# Nanobody designs against a bacterial plasmid stabilization protein

The target was a bacterial plasmid stabilization protein.

Target sequence: MIIEFLDEAEQELFEAAYWYESKEAGLGIRFRNEIFHILNRIIDDPLLWRERTGGYRRVNCLIFPYFVPFFIRGNKIIIAAIAHDHRKPGYWKSRA

Starting nanobody (VHH), numbered sequentially along the chain: EVQLVESGGGLVQAGGSLRLSCVASGITVGTDYMAWYRQPPGNERDWVATILRRIPNYADSVKGRFTVSRDNAKNTLYLQMNSLEPEDTATYYCWDRNRKIWGQGTLVTVSS

The two are predicted to dock like this:
């Protein structure tokens, strides 16, 4: 399967990593490393993660208040967002 | 069907620079998720850098010295290597994570 990282998700990753780096040197890098680790887990076994109401799947960060919602569409894994836990639920669903 | 061909390796003195290229041929749709690995002589293949779209991630050992980038019009992934050290001596491979294919490798030798 092929990962497709949406423009909005890319921007969210950049903004979050930048914000964390401004709070503590190296923290933005740690955030980005965890997101890349999550993406590797998704591409290796995308069906491991249960499908939720609304037809999406998600992976939570271990220590950051973020999760990675994704859709499976044919041969594509669409990374819809790098979503903060406290944003409006499902705000990214219209992107896929 | 998709092939990856690395080039730009060679012999360079410590402190020098090289730019590696990885040209993708055939079908290139979905090359957003690419990586560089290296295999030092007698050792295992180590991760160097990953690029997802325009967002890079680097191994600690190369951070600040190496820059990964791409030119989508040419279907080419680059690795700019600056401030080379003898420990950077390795065969360098590009990797397409979506298709799980390796290039053939290009040898970089850094002399002291």
């Amino acid at each position: 399967m092929i990962i497709e990282f949406l423009d909005e998700a890319e921007q969210e990753l950049f903004e979050a990593a930048y914000w964390y780096e401004s709070k503590e040197a190296g923290l933005g890098i740690r955030f980005r490393n965890e997101i890349f680790h999550i993406l590797n887990r998704i591409i290796d076994d995308p069906l491991l993660w249960r499908e939720r109401t609304g037809g999406y799947r998600r992976v939570n960060c271990l220590i950051f208040p973020y999760f990675v919602p994704f859709f499976i569409r044919g041969n594509k894994i669409i990374i819809a967002a790098i979503a903060h836990d406290h944003r409006k639920p499902g705000y990214w669903k219209s992107r896929a | 069907e998709v092939q990856l061909v690395e080039s730009g390796g060679g012999l360079v003195q410590a402190g020098g620079s090289l730019r590696l290229s990885c040209v993708a041929s055939g079908i290139t749709v979905g090359t957003d998720y690419m990586a560089w690995y290296r295999q030092p002589p007698g050792n295992e293949r180590d991760w160097v850098a990953t690029i997802l779209r325009r967002i890079p991630n680097y191994a600690d050992s190369v951070k600040g010295r190496f820059t990964v980038s791409r030119d989508n019009a040419k279907n080419t992934l680059y690795l700019q290597m600056n401030s080379l050290e003898p420990e950077d001596t390795a065969t360098y491979y590009c990797w397409d994570r979506n298709r799980k294919i390796w290039g053939q490798g290009t040898l970089v030798t850094v002399s002291s």

All structures and binding effects described here were computed, and none was measured.

## Design 1: L52->Y

Replacing L52 in the binder's CDR2 with tyrosine made predicted binding much weaker. The leucine had rested against target F5 and F36, whereas the variant could not be placed with confidence. A larger, rigid ring with a polar tip may have fitted poorly beside those phenylalanines.

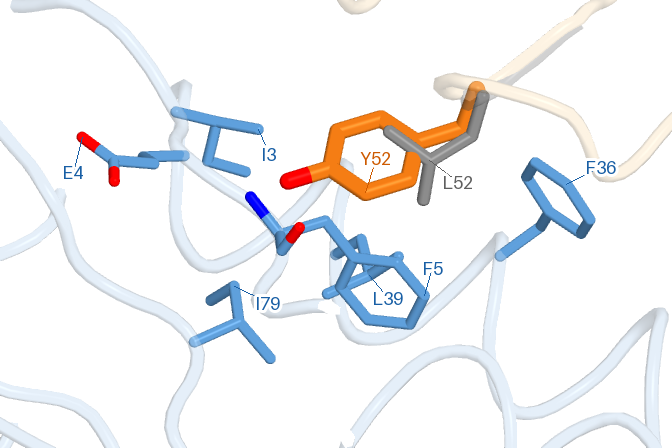
L52->Y overlaid on the earlier pose, with the old side chain gray, the new one orange and target residues, including F5 and F36, blue. The close-ups each come from a single predicted structure, whose polar contacts are dashed; only those that persist from model to model count as bonds in the text.

## Design 2: G30->F

G30->F in CDR1 was predicted to be neutral, and the starting design remained the incumbent. The glycine had only grazed target I2, and the phenylalanine found no lasting partner, so its added hydrophobic surface apparently went unused.

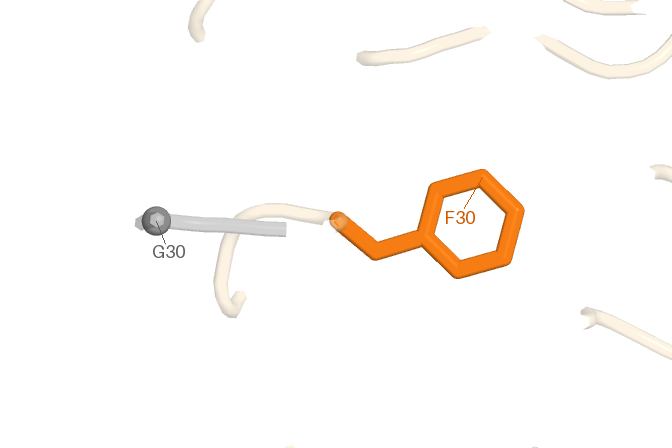
G30->F, with the old binder overlaid on the new pose and no target residue near enough to draw.

## Design 3: R53->H

With R53->H in CDR2, the design ranked far lower. The arginine had formed salt bridges with target D7 and E10, hydrogen-bonded to the backbone of target F5, and lain against F5 and E10. The variant had no reliable pose. Histidine is shorter and mostly uncharged, so it probably could not serve both the acidic pair and the backbone.

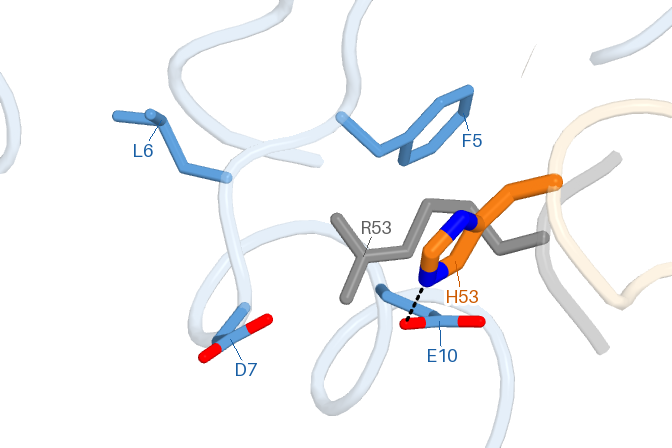
R53->H beside target F5, L6, D7 and E10.

## Design 4: L52->F

The CDR2 replacement L52->F was predicted to be strongly deleterious. Leucine's packing with target F5 and F36 gave way to an uncertain binding mode. Since phenylalanine lacks tyrosine's hydroxyl, the bulk or shape of the ring was the likelier problem in both designs.

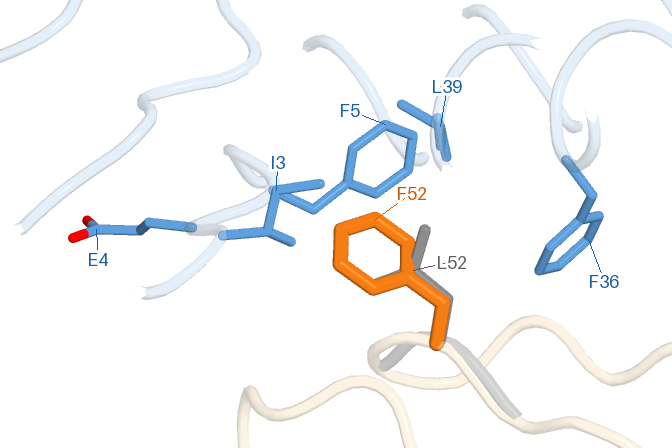
L52->F overlaid on the earlier pose, near target I3, F5, F36 and L39.

## Design 5: L52->I

L52->I left predicted binding about the same and was not kept. Isoleucine touched target F5 and F36 as leucine had, although binder Y33 lost its contact with F36 and binder R54 its salt bridge with target E10. The position seemed to tolerate different branching in a side chain that stayed aliphatic and the same size.

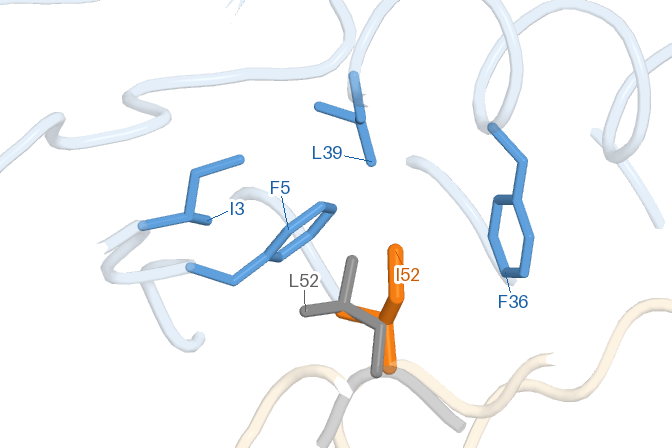
L52->I among target I3, F5, F36 and L39.

## Design 6: R53->Y

The R53->Y design was predicted to bind far more weakly. No dependable arrangement emerged to replace arginine's hold on target F5, D7 and E10. Tyrosine can donate a hydrogen bond, but it offers the carboxylates no positive charge, which may explain the loss.

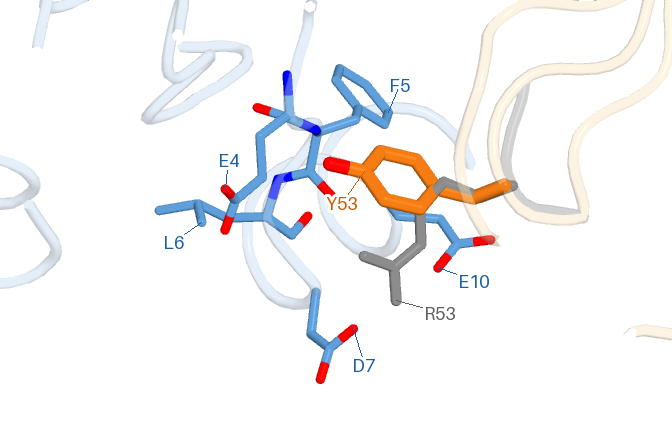
R53->Y overlaid on the earlier pose, near target F5, D7 and E10.

## Design 7: R53->L

R53->L ranked far below the incumbent, and its placement on the target was uncertain. Leucine could mimic the hydrocarbon stem of arginine, but not the charged tip that engaged target D7, E10 and the F5 backbone. Nonpolar packing alone appeared insufficient here.

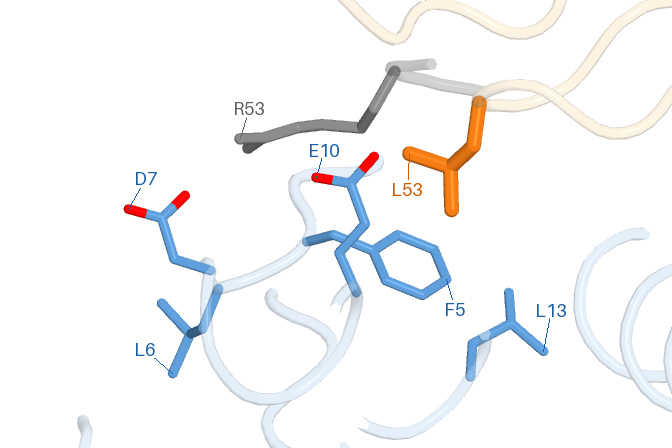
R53->L with target F5, D7, E10 and L13.

## Design 8: Y33->R

Predicted binding was much weaker after Y33->R in CDR1. The tyrosine had leaned on target I3 and F36 and hydrogen-bonded to target N40, while the variant settled into no convincing pose. A flexible, charged side chain was probably a poor substitute for a ring on this largely hydrophobic patch.

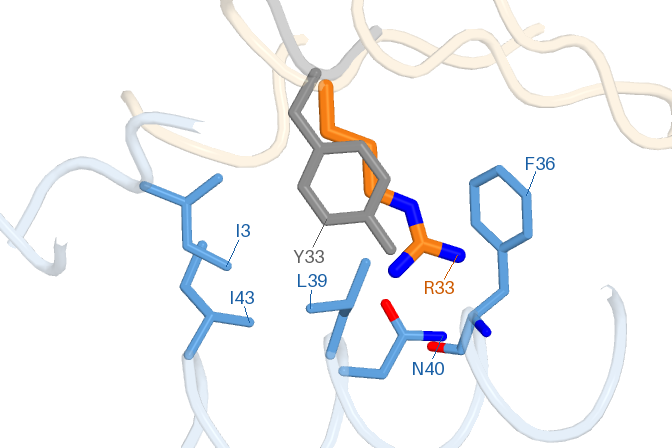
Y33->R overlaid on the earlier pose, facing target I3, F36, L39, N40 and I43.

## Design 9: I55->T

I55->T in CDR2 was predicted to be highly deleterious. Isoleucine had nestled among target E10, L13, R32 and F36, and with threonine the complex could not be modelled confidently. Threonine keeps the branching but is smaller and polar, suggesting that this site depended on nonpolar bulk.

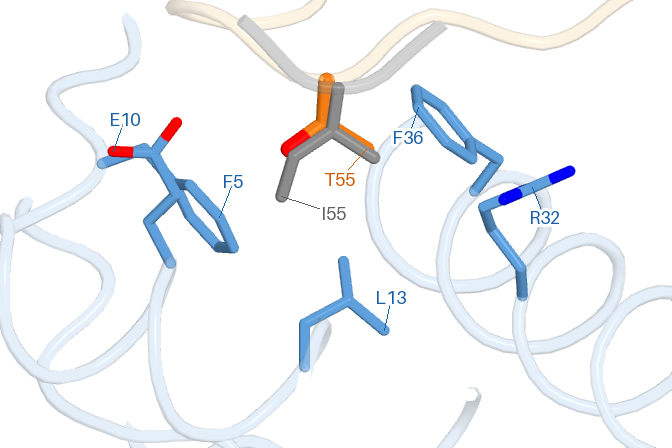
I55->T overlaid on the earlier pose, among target F5, E10, L13, R32 and F36.

## Design 10: R97->G

The design carrying R97->G in CDR3 ranked lower. Arginine had made only glancing contact with target N40, I43 and D44, and glycine merely brushed I43. Binder Y33 also traded packing against target F36 for I43. These light contacts did not clearly explain the drop, though a looser loop or the loss of charge near D44 could have contributed.

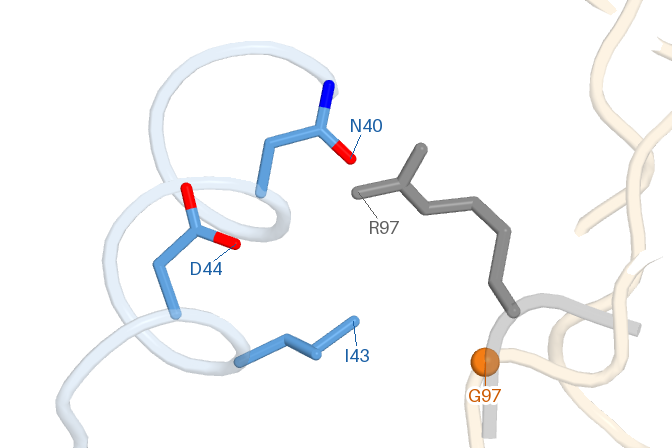
R97->G near target N40, I43 and D44.

## Design 11: K100->L

K100->L in CDR3 weakened predicted binding greatly. The lysine had no persistent contact with the target, yet the leucine variant lacked a trustworthy pose. Direct contacts did not account for this, and an effect on loop shape or overall charge remained a conjecture.

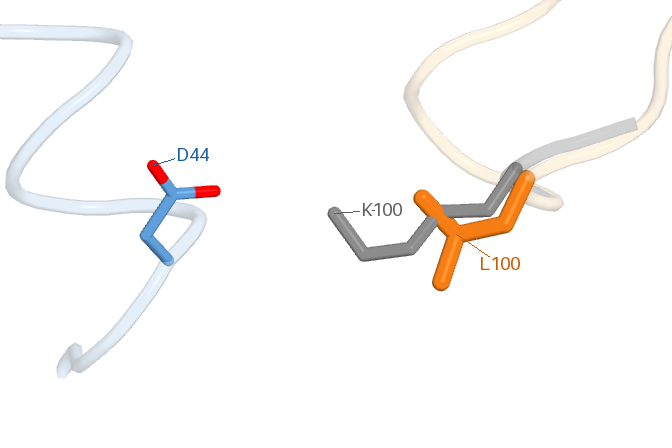
K100->L overlaid on the earlier pose, with target D44.

## Design 12: Y33->W

With Y33->W in CDR1, the nanobody was predicted to bind more tightly, and it replaced the starting design as the incumbent. Tyrosine had contacted target I3 and F36 and hydrogen-bonded to N40. Tryptophan kept I3, gave up F36 and the hydrogen bond, and lay against target L39, N40 and I43. The indole's broader coverage of the helix plausibly outweighed the lost polar bond.

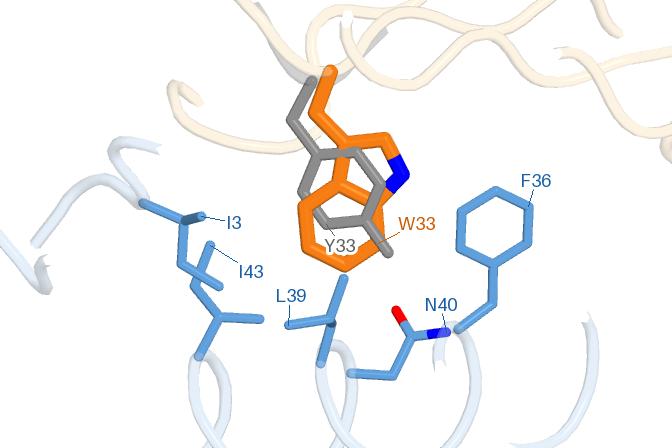
Y33->W against target I3, F36, L39, N40 and I43.

## Design 13: R53->G

R53->G ranked far lower than the new incumbent. Arginine had packed against target F5, D7 and E10, with salt bridges to both acids and a hydrogen bond to the F5 backbone. Glycine retained only a faint touch on E10. Because glycine adds no bulk, the result pointed to lost arginine interactions, perhaps compounded by extra loop flexibility.

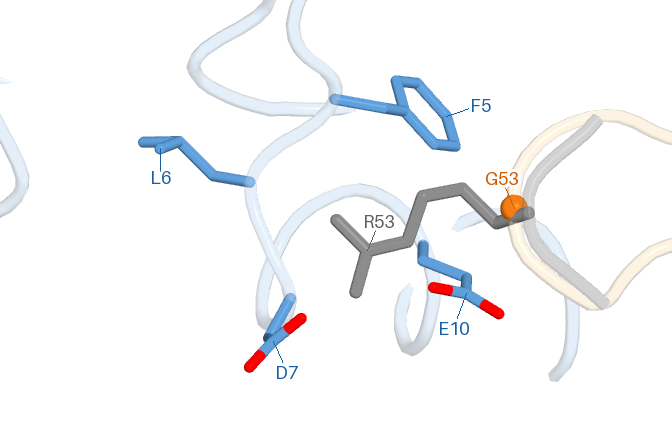
R53->G beside target F5, L6, D7 and E10.

## Design 14: R97->H

The CDR3 replacement R97->H was predicted to be deleterious. In the incumbent carrying W33, binder R97 hydrogen-bonded to target N40 and formed a salt bridge with target D44. Histidine only skimmed target N40 and I43. Binder K100 picked up a salt bridge to D44, apparently without making up the difference. Together with the glycine result, this suggested a need for arginine's reach and charge.

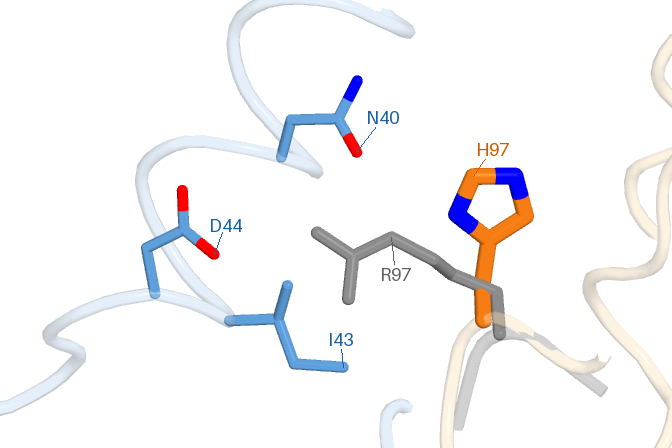
R97->H near target N40, I43 and D44.

## Design 15: N57->W

Predicted binding was stronger with N57->W in CDR2, which was carried forward alongside W33. Asparagine had hydrogen-bonded to target N33 and touched F36. Tryptophan instead bonded to the backbone of target R32 and covered both F36 and L39.

Nearby contacts shifted too: binder W33 and framework W47 gained packing with target F36, and binder I55 with target F5, while binder L52 lost F36. The benefit may have come from this fuller aromatic cluster around F36 as well as from the indole's own hydrogen bond.

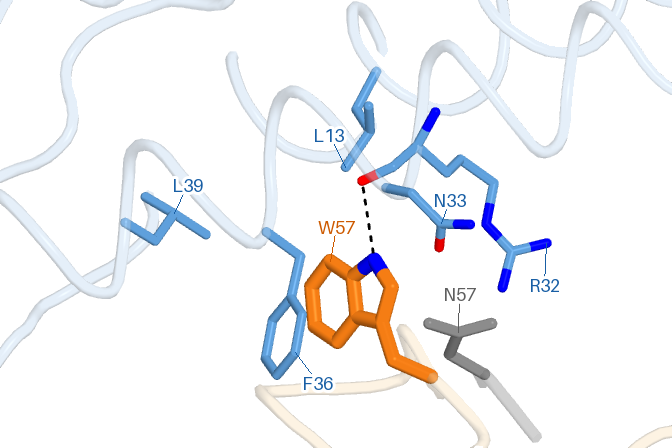
N57->W among target L13, R32, N33, F36 and L39.

## Design 16: P56->L

P56->L in CDR2 ranked higher and joined W33 and W57 in the incumbent. Both proline and leucine hydrogen-bonded through their backbone to target R32, so the contacts left the gain unexplained. Releasing proline's constraint may have let the loop sit more comfortably.

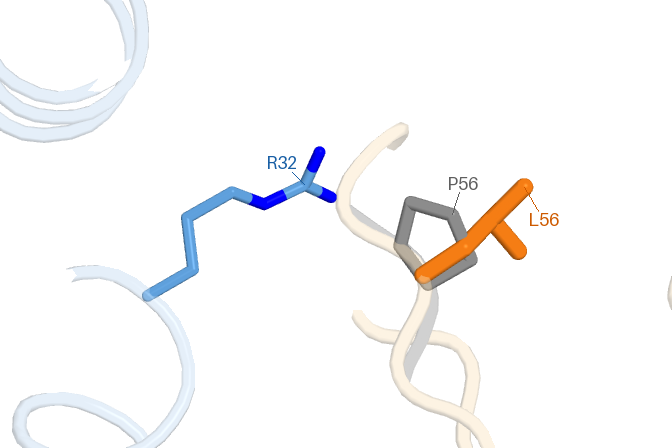
P56->L next to target R32.

## Design 17: R53->A

The R53->A design was predicted to bind more weakly. Alanine scarcely reached target E10, losing the salt bridges to D7 and E10 and the bond to the F5 backbone, while binder L52 gained contact with target I3. The penalty was smaller than for earlier replacements here, possibly because the improved interface cushioned it. With the backgrounds differing, this did not establish alanine as a better substitute.

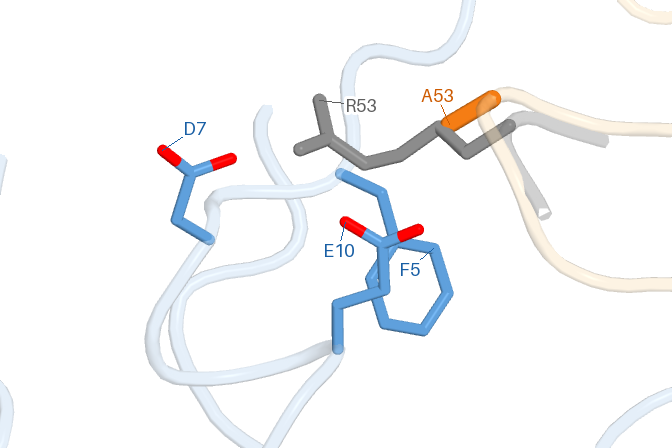
R53->A with target F5, D7 and E10.

## Design 18: R54->F

R54->F in CDR2 made predicted binding weaker. The residue's backbone hydrogen bond to target E10 survived, but its salt bridge became a packing contact with the same glutamate. An aromatic ring was probably a poorer partner for that acid than a positive charge.

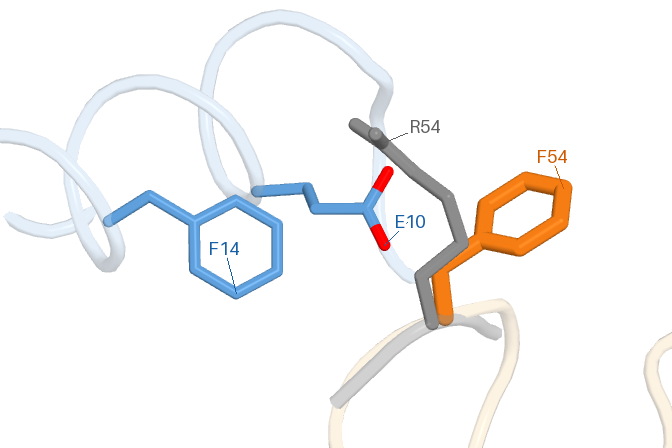
R54->F beside target E10 and F14.

## Design 19: N98->T

N98->T in CDR3 was predicted to be neutral and was not retained. Threonine preserved the packing with target I2 but lost asparagine's hydrogen bond to the backbone of target I3. That bond seemed dispensable in this background.

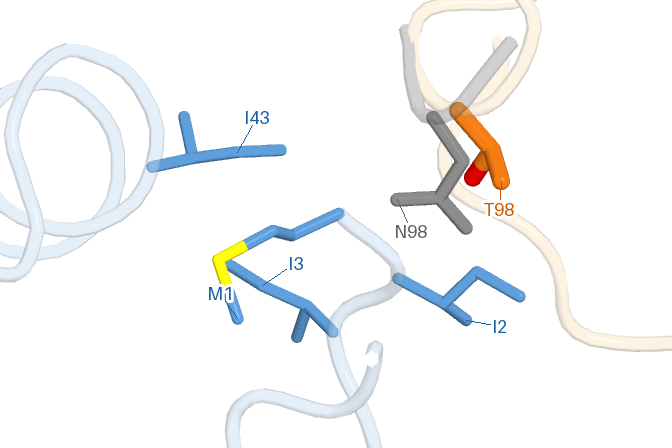
N98->T near target M1, I2, I3 and I43.

## Y33->W, P56->L and N57->W together

Design 16 was the best overall. It carried these three replacements, ranked far higher than the start and had a confidently predicted interface.

Final sequence: EVQLVESGGGLVQAGGSLRLSCVASGITVGTDWMAWYRQPPGNERDWVATILRRILWYADSVKGRFTVSRDNAKNTLYLQMNSLEPEDTATYYCWDRNRKIWGQGTLVTVSS

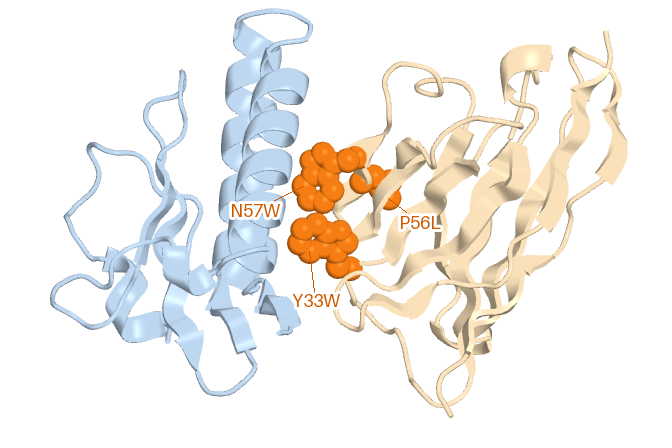
The whole final complex, with the target pale blue, the binder pale orange and the side chains from Y33->W, P56->L and N57->W as orange spheres.

## What the target asked of a binder

The predictions favored large aromatic side chains over the hydrophobic surface formed by target I3, F36, L39 and I43. Tryptophans at binder positions 33 and 57 covered it, with binder W47 and T50 also meeting F36. Position 55 favored isoleucine over threonine, ending against target F5, E10, L13 and F14. Leucine was preferred to proline at 56, though it added no contact.

Beside that surface, the predictions favored long, positively charged side chains facing the target's acids: binder R53 at D7 and E10, R54 at E10, and R97 at D44. Every replacement tried at these arginines ranked lower, so they appeared worth keeping, as did binder K100 despite its unclear role.

The predictions argued against aromatic rings at binder position 52, arginine at 33 and a smaller polar residue at 55. Phenylalanine at 30, isoleucine at 52 and threonine at 98 were tolerated but offered no predicted gain.